How does a small protein hold on to a surface crowded with positive charge? This site on Mini-ribonuclease 3 from Ferroacidibacillus organovorans is rich in lysine and arginine, with a couple of methionines among them. These long, flexible side chains pose a problem: their charged tips are comfortable in water, so a binder must compensate for any water it displaces.

The target's sequence is: MMSEQEAFAVAPLALAYLGDAVWELAVRESLIAKGERQPNQLHQQALGYVKAVNQADRIRRMSERLTEREMSIFKRGRNAKSHSMPKSARMADYRHSTGLEALLGYLYLTGDQARMEELLRMLLAEPE

The starting design, an 88-residue minibinder, is: NKSMSEDEVLRMLEEVADNIKDEDKLFEEMAKILLKSGLSDKQVLNVLAKFIFGADDGEDPEEVIAEFEGSDDLKFFMALMKAVKKAR

Co-folded model of the target and the binder:
Amino acid sequence: MMSEQEAFAVAPLALAYLGDAVWELAVRESLIAKGERQPNQLHQQALGYVKAVNQADRIRRMSERLTEREMSIFKRGRNAKSHSMPKSARMADYRHSTGLEALLGYLYLTGDQARMEELLRMLLAEPE
Amino acid sequence: NKSMSEDEVLRMLEEVADNIKDEDKLFEEMAKILLKSGLSDKQVLNVLAKFIFGADDGEDPEEVIAEFEGSDDLKFFMALMKAVKKAR
Repeated sequence: MMSEQEAFAVAPLALAYLGDAVWELAVRESLIAKGERQPNQLHQQALGYVKAVNQADRIRRMSERLTEREMSIFKRGRNAKSHSMPKSARMADYRHSTGLEALLGYLYLTGDQARMEELLRMLLAEPE
Repeated sequence: NKSMSEDEVLRMLEEVADNIKDEDKLFEEMAKILLKSGLSDKQVLNVLAKFIFGADDGEDPEEVIAEFEGSDDLKFFMALMKAVKKAR
């Protein structure tokens, strides 16, 4: 585990690289917990969570729940300079998706499991 | 006749970005939308800060844009602002 200072110093795109895997794992775990057991259905349903627009919508809905440190990490990921953006999606959604992934990568590196679980619960909750 | 709202223009930009893969065509369509919108330069700035840079409600759009100095996204933004301003 890294200290908060060490993890905060990690480049935002490196945090997002890690957070992409964290998000994928959380999505798959959530689907299995909800009762889906068929591998092809797990794959199909997981595809509906990993799109940038869905990640962006989820972080936007709960952004006020972030601490000052967490919001700072999210913004560093959102504002990170990137070499390319996918042409098929809105730029803002990809930036927010990257911010969410950077935040998850940060929390994973610090080992704050309780906060990670709390945030993932809010992020995976379905809108009404 | 009347100017569109910032939200209407934002939705139009989102729609063309979803449907147009060619960057030059996307630039052209975005510029057309902005010119036809009747939005002021400040309103165009607000819309593009949200669309390109992901500014949220309650953030100062100029402060968000400043974070992107030297980026390709800032170059794209500046080109759009220039195209709209020049055509007016």

Every verdict on binding here comes from a prediction about the interface, and the structures too are computed rather than measured. Each trial makes swaps in the incumbent, the best binder so far.

## Trial 1: Positions 14, 67 and 76

What do E14R, E67R and F76E do, when Glu14 forms a salt bridge with target Arg90, Glu67 rests on target Asn79, and Phe76 has no steady partner?

The variant is predicted to bind worse, and it cannot be placed reliably on the target. Two new arginines may be repelled by this positive surface, though F76E could also contribute.

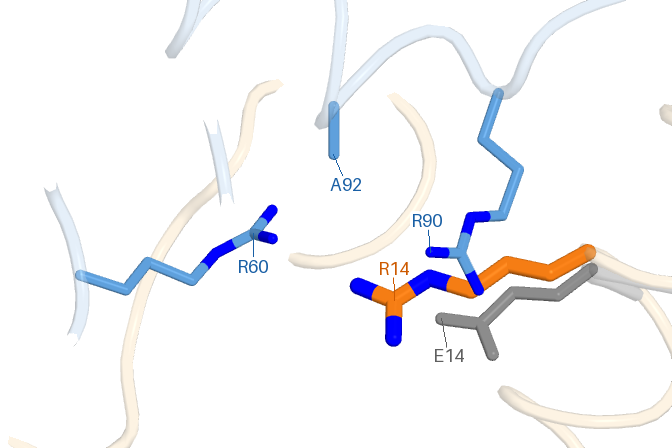
E14R is laid onto the incumbent's pose near target Arg60, Arg90 and Ala92, with the old side chain gray, the new one orange and target residues blue. Here and below, any dashes link polar atoms that lie close in one sampled model; the text follows the consensus of the predictions, so the two can differ.

## Trial 2: Three glutamates

How do E14D, E23T and E59Q fare, given that the three glutamates form salt bridges with the target's Arg90, Lys87, and Lys75 plus Arg78, respectively?

Predicted affinity falls, and no dependable pose emerges. Shortening one acid and neutralizing two probably weakens charge pairing, but their effects cannot be separated.

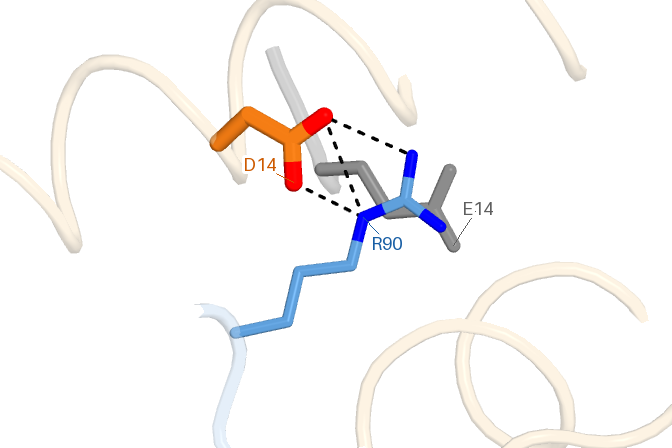
E14D is shown with target Arg90.

## Trial 3: Positions 20, 53 and 59

Binder Ile20 has no regular contact, Phe53 grazes target Arg78, Asn79 and Arg95, and Glu59 pairs with target Lys75 and Arg78. What follows from I20H, F53W and E59M?

This design scores below the incumbent, with its placement uncertain. Methionine cannot make the glutamate's salt bridges, and tryptophan may be too bulky for its position.

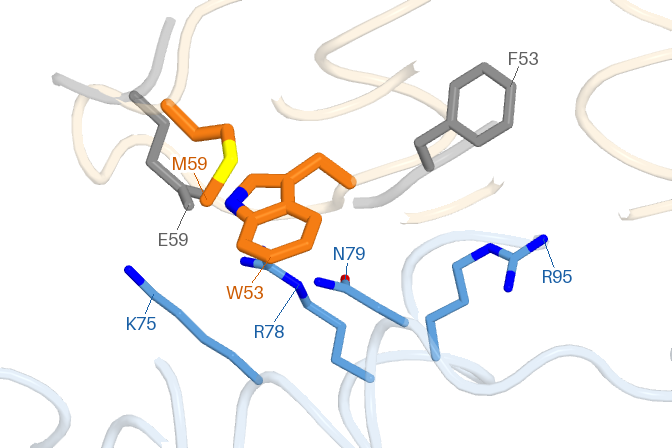
F53W and E59M are overlaid on the incumbent's pose beside target Lys75, Arg78, Asn79 and Arg95.

## Trial 4: Positions 52, 53 and 67

Binder Ile52 lies against target Met91 and hydrogen-bonds through its backbone to target Arg95. With Phe53 at the edge of contact and Glu67 on target Asn79, what do I52Q, F53D and E67L bring?

Together they are predicted to impair binding. No trustworthy complex shows why, but making two hydrophobic neighbors polar may disturb the end of the binder's third helix.

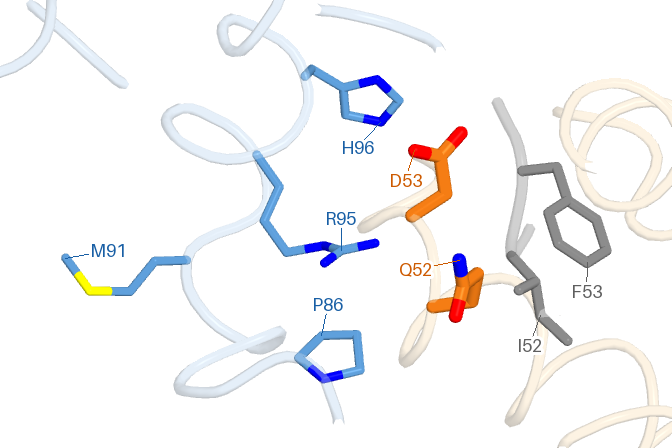
I52Q and F53D appear with target Pro86, Met91, Arg95 and His96.

## Trial 5: Positions 14, 51 and 67

What if E14R and E67R, at the contacts with target Arg90 and Asn79, come with F51Y, where Phe51 shares a backbone hydrogen bond with target Ala92?

Predicted affinity drops, and the pose is unresolved. The charge reversals shared with the first trial are plausible causes, though neither is tested alone.

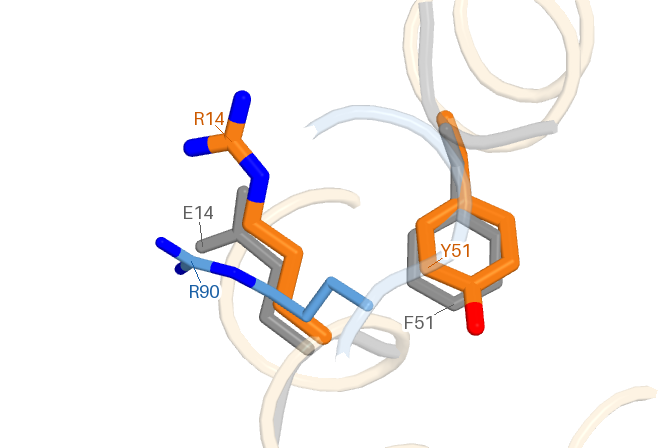
E14R and F51Y are superimposed on the incumbent's pose near target Arg90.

## Trial 6: Position 51

What does F51L do alone, given that Phe51 bonds to target Ala92 through its main chain?

The swap is predicted to impair binding and leaves no convincing pose. Leucine offers the same backbone groups, so that contact does not explain the result.

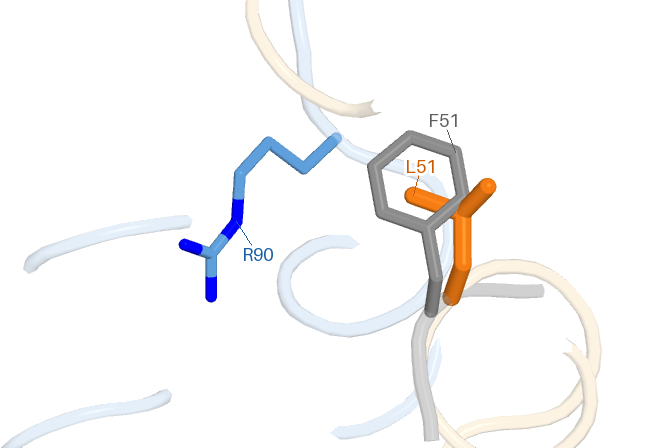
F51L is drawn with target Arg90.

## Trial 7: Positions 59, 68 and 69

Binder Glu59 bridges target Lys75 and Arg78, Phe68 leans on target Asn79 and Arg95, and the Glu69 backbone bonds to target Lys81. How do E59K, F68T and E69T compare?

The variant is predicted to bind worse, and its contacts cannot be read with confidence. Lysine probably turns attraction into repulsion, while threonine offers much less packing surface than a phenyl ring.

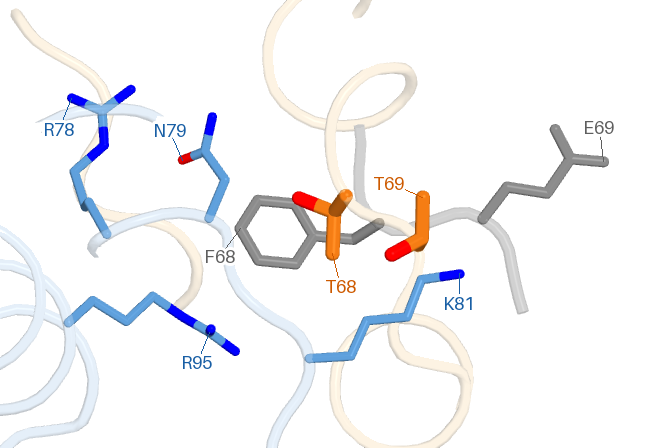
F68T and E69T are laid onto the incumbent's pose among target Arg78, Asn79, Lys81 and Arg95.

## Trial 8: Positions 17, 21 and 71

What comes of A17G, K21R and S71G, where Ala17 brushes target Ser88, Lys21 skims target Lys87 and Ser88, and Ser71 sits against target Lys81?

The result scores below the starting design, which remains the incumbent. There is no reliable pose to inspect, but two added glycines may make the binder too flexible.

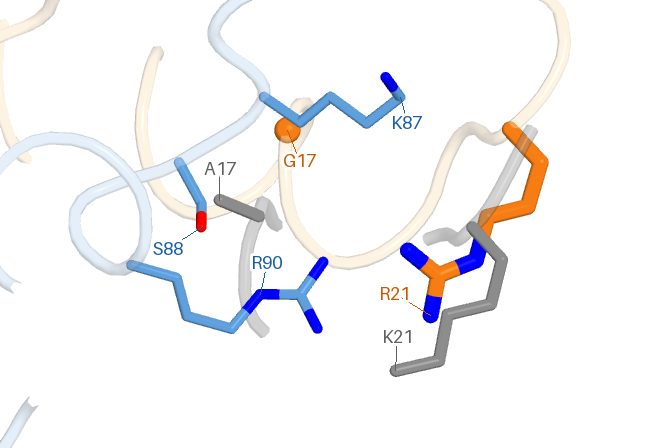
A17G and K21R are shown with target Lys87, Ser88 and Arg90.

## Trial 9: Position 67

Glu67, in the binder's fourth helix, rests on target Asn79. What does E67N change?

Predicted affinity rises sharply, and this variant becomes the incumbent. Asn67 still rests on target Asn79. A shorter, neutral amide may fit this uncharged neighbor at a lower cost in lost water, although the unchanged partner does little to explain so large a gain.

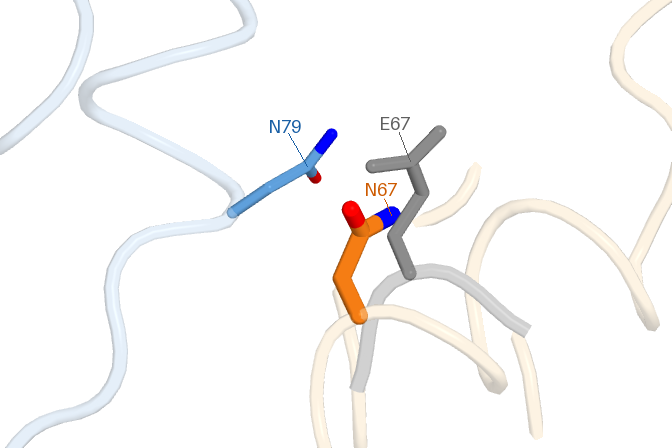
E67N appears beside target Asn79.

## Trial 10: Positions 51, 71 and 76

In the new incumbent, Phe51 bonds to the backbone of target Ala92, Ser71 has no steady contact, and Phe76 lies on target Lys87. What do F51E, S71T and F76Y do?

They are predicted to improve binding, and all three are carried forward. Glu51 keeps the backbone bond, Thr71 meets target Lys81, and Tyr76 stays on target Lys87. Binder Glu23 also gains a hydrogen bond to that lysine's backbone, and binder Leu26 reaches target Ser88. Extra packing and negative charge may both help, but no single swap can take the credit.

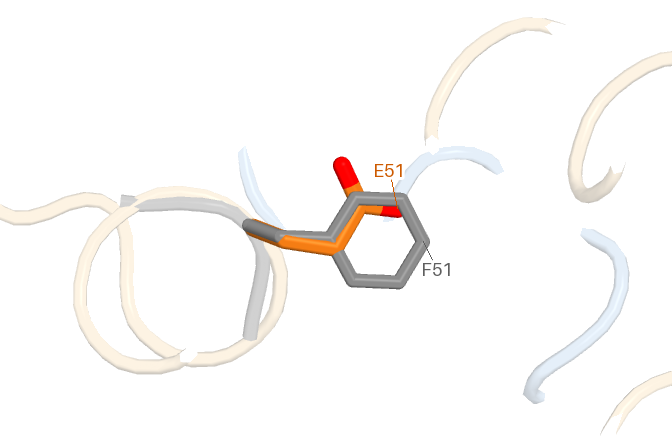
F51E is shown with no target residue near enough to draw.

## Trial 11: Positions 53, 56 and 76

Binder Asp56 forms a salt bridge with target Arg78 and a hydrogen bond with target His96, while Phe53 grazes target Arg95 and Tyr76 lies on target Lys87. How do F53A, D56I and Y76E fare?

The design scores far below the incumbent. Ile56 trades the polar bonds for packing against target Met71, Ala53 only brushes target Arg78 and Arg95, and Glu76 scarcely reaches target Met91. Elsewhere, binder Ala17 replaces Asp18 against target Arg90, binder Gly54 gains a bond to target His96, and binder Glu23 and Leu26 lose a hydrogen bond and packing, respectively, at target Lys87. Removing two aromatic rings may undermine the packing that supports the binding face.

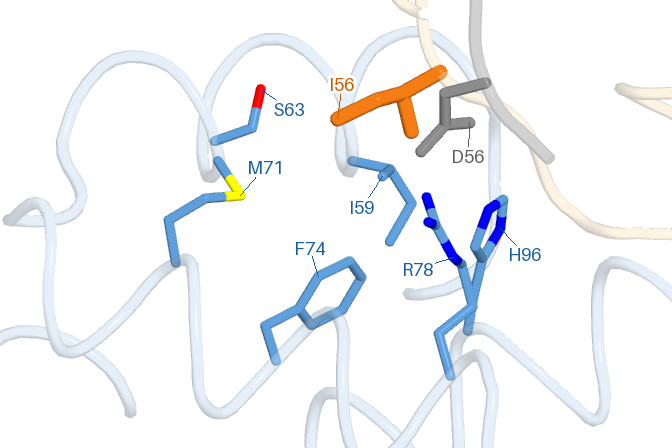
D56I is drawn with target residues including Met71, Phe74, Arg78 and His96.

## Trial 12: Positions 14, 23 and 56

What happens with E14A, E23R and D56L, when Glu14 pairs with target Arg90, Glu23 holds target Lys87, and Asp56 bonds to target Arg78 and His96?

The variant is predicted to bind better and takes over as incumbent. Ala14 still touches target Arg90, Arg23 has no steady partner, and Leu56 settles against target Met71. Binder Glu51 replaces Asp18 as the salt-bridge partner of target Arg90, the Gly54 backbone picks up target His96, and Leu26 leaves target Lys87 and Ser88.

Hydrophobic packing and substitute polar bonds plausibly offset the lost acids. Ile56 also reaches target Met71 in the previous trial, so that contact alone does not ensure a gain.

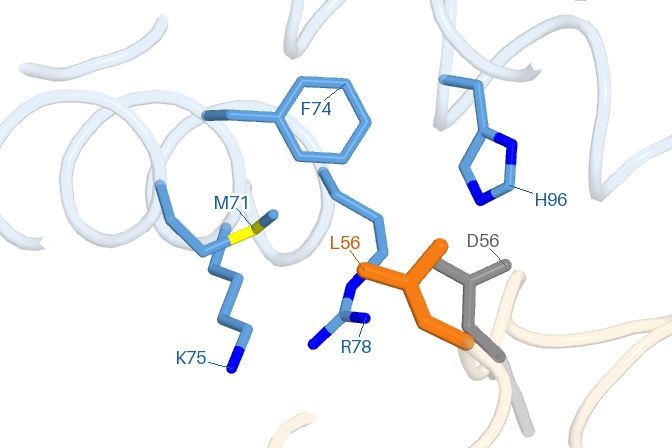
D56L is shown among target Met71, Phe74, Lys75, Arg78 and His96.

## Trial 13: Positions 53, 54 and 70

Binder Phe53 lightly touches target Arg78 and Arg95, the Gly54 backbone bonds to target Arg78 and His96, and Gly70 has no regular contact. What do F53W, G54N and G70T produce?

Predicted affinity falls steeply, and no credible pose remains. Glycine permits backbone angles that other residues resist, so either loop may be strained, and the larger ring could add crowding.

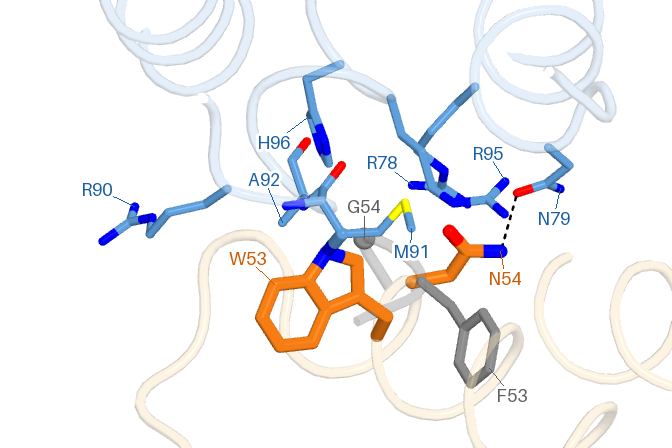
G54N and F53W appear with target residues including Arg78, Arg95 and His96.

## Trial 14: Position 54

How does G54S alone affect the loop where Gly54 bonds to target Arg78 and His96?

This design is predicted to bind far worse. Ser54 keeps the backbone bond to target Arg78 and presses against it, but the bond to target His96 disappears and the binder sits differently. Even a small side chain seems to disturb the loop's shape or its close approach.

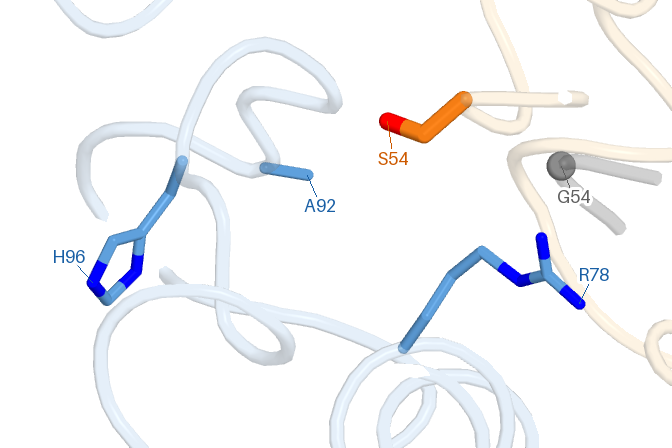
G54S is drawn with target Arg78, Ala92 and His96.

## Trial 15: Position 53

What does F53D do by itself, given that Phe53 grazes target Arg78 and Arg95?

It is predicted to impair binding severely, and the binder's placement becomes uncertain despite an added acid near arginines. Such light contacts cannot explain the loss. The ring more likely supports the binder's own structure, just ahead of the Gly54 loop.

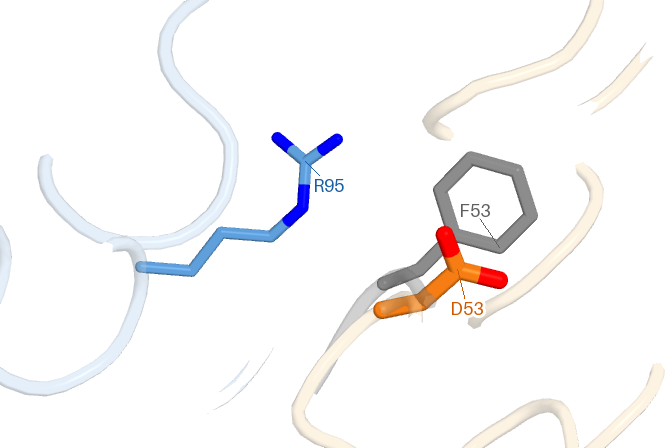
F53D is shown with target Arg95.

## Trial 16: Positions 17, 50 and 64

Binder Ala17, Lys50 and Val64 just reach target Arg90, Ala92 and Arg78, respectively. What follows from A17R, K50A and V64M?

The variant scores far below the incumbent. Arg17 lies against target Ala89 and Arg90 and forms a salt bridge with target Asp93, Met64 meets target Arg78, and Ala50 stays marginal. However, target Arg90 loses its packing with binder Asp18 and its bridge to binder Glu51, while binder Asn67 leaves target Asn79. The new contacts may displace more useful ones.

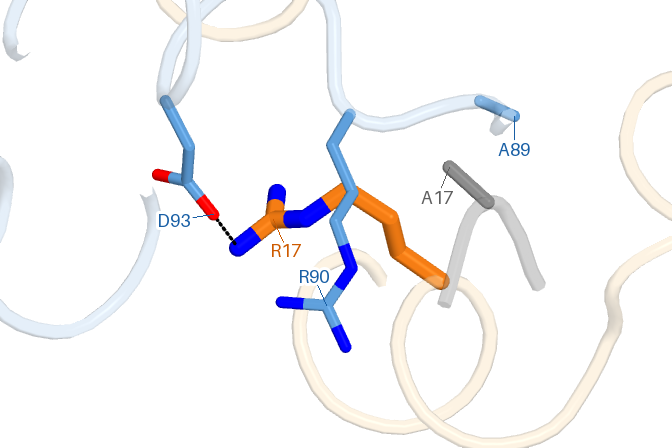
A17R appears with target Ala89, Arg90 and Asp93.

## The resulting design

The best design is that of trial 12, carrying E14A, E23R, F51E, D56L, E67N, S71T and F76Y. It is predicted to bind far better than the start, with a confidently modelled interface.

Its sequence is: NKSMSEDEVLRMLAEVADNIKDRDKLFEEMAKILLKSGLSDKQVLNVLAKEIFGALDGEDPEEVIANFEGTDDLKYFMALMKAVKKAR

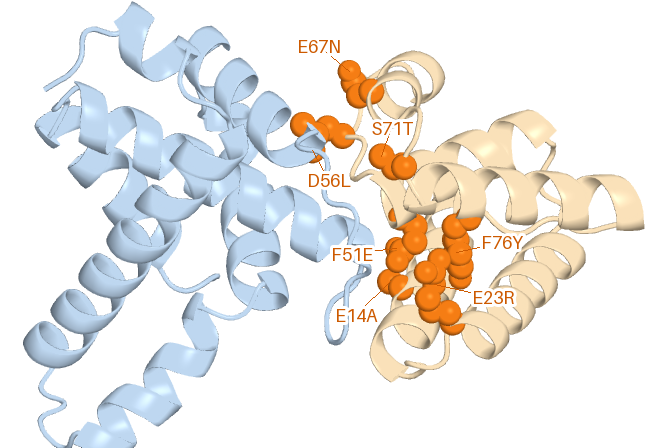
The final complex shows the target in pale blue and the binder in pale orange, with side chains that differ from the start as orange spheres.

What, then, does this target want from a binder? The predictions favor acids at particular places: Glu51 for target Arg90, Glu59 for target Lys75 and Arg78, and Asp73 for target Arg95. They favor uncharged packing around these, with Ile52 and Tyr76 on target Met91, Leu56 on target Met71, Phe68 on target Asn79 and Arg95, and Thr71 on target Lys81. These roles rest on modelled contacts and combined swaps. Backbone hydrogen bonds from binder positions 51, 52 and 54 tie the center together.

Single swaps give the clearest predicted preferences: a short neutral amide at 67, glycine at 54, and phenylalanine over an acid at 53. The predictions argue against adding a side chain at 54, trading a possibly structural ring for charge, or gaining peripheral contacts at the expense of those with target Arg90 and Asn79.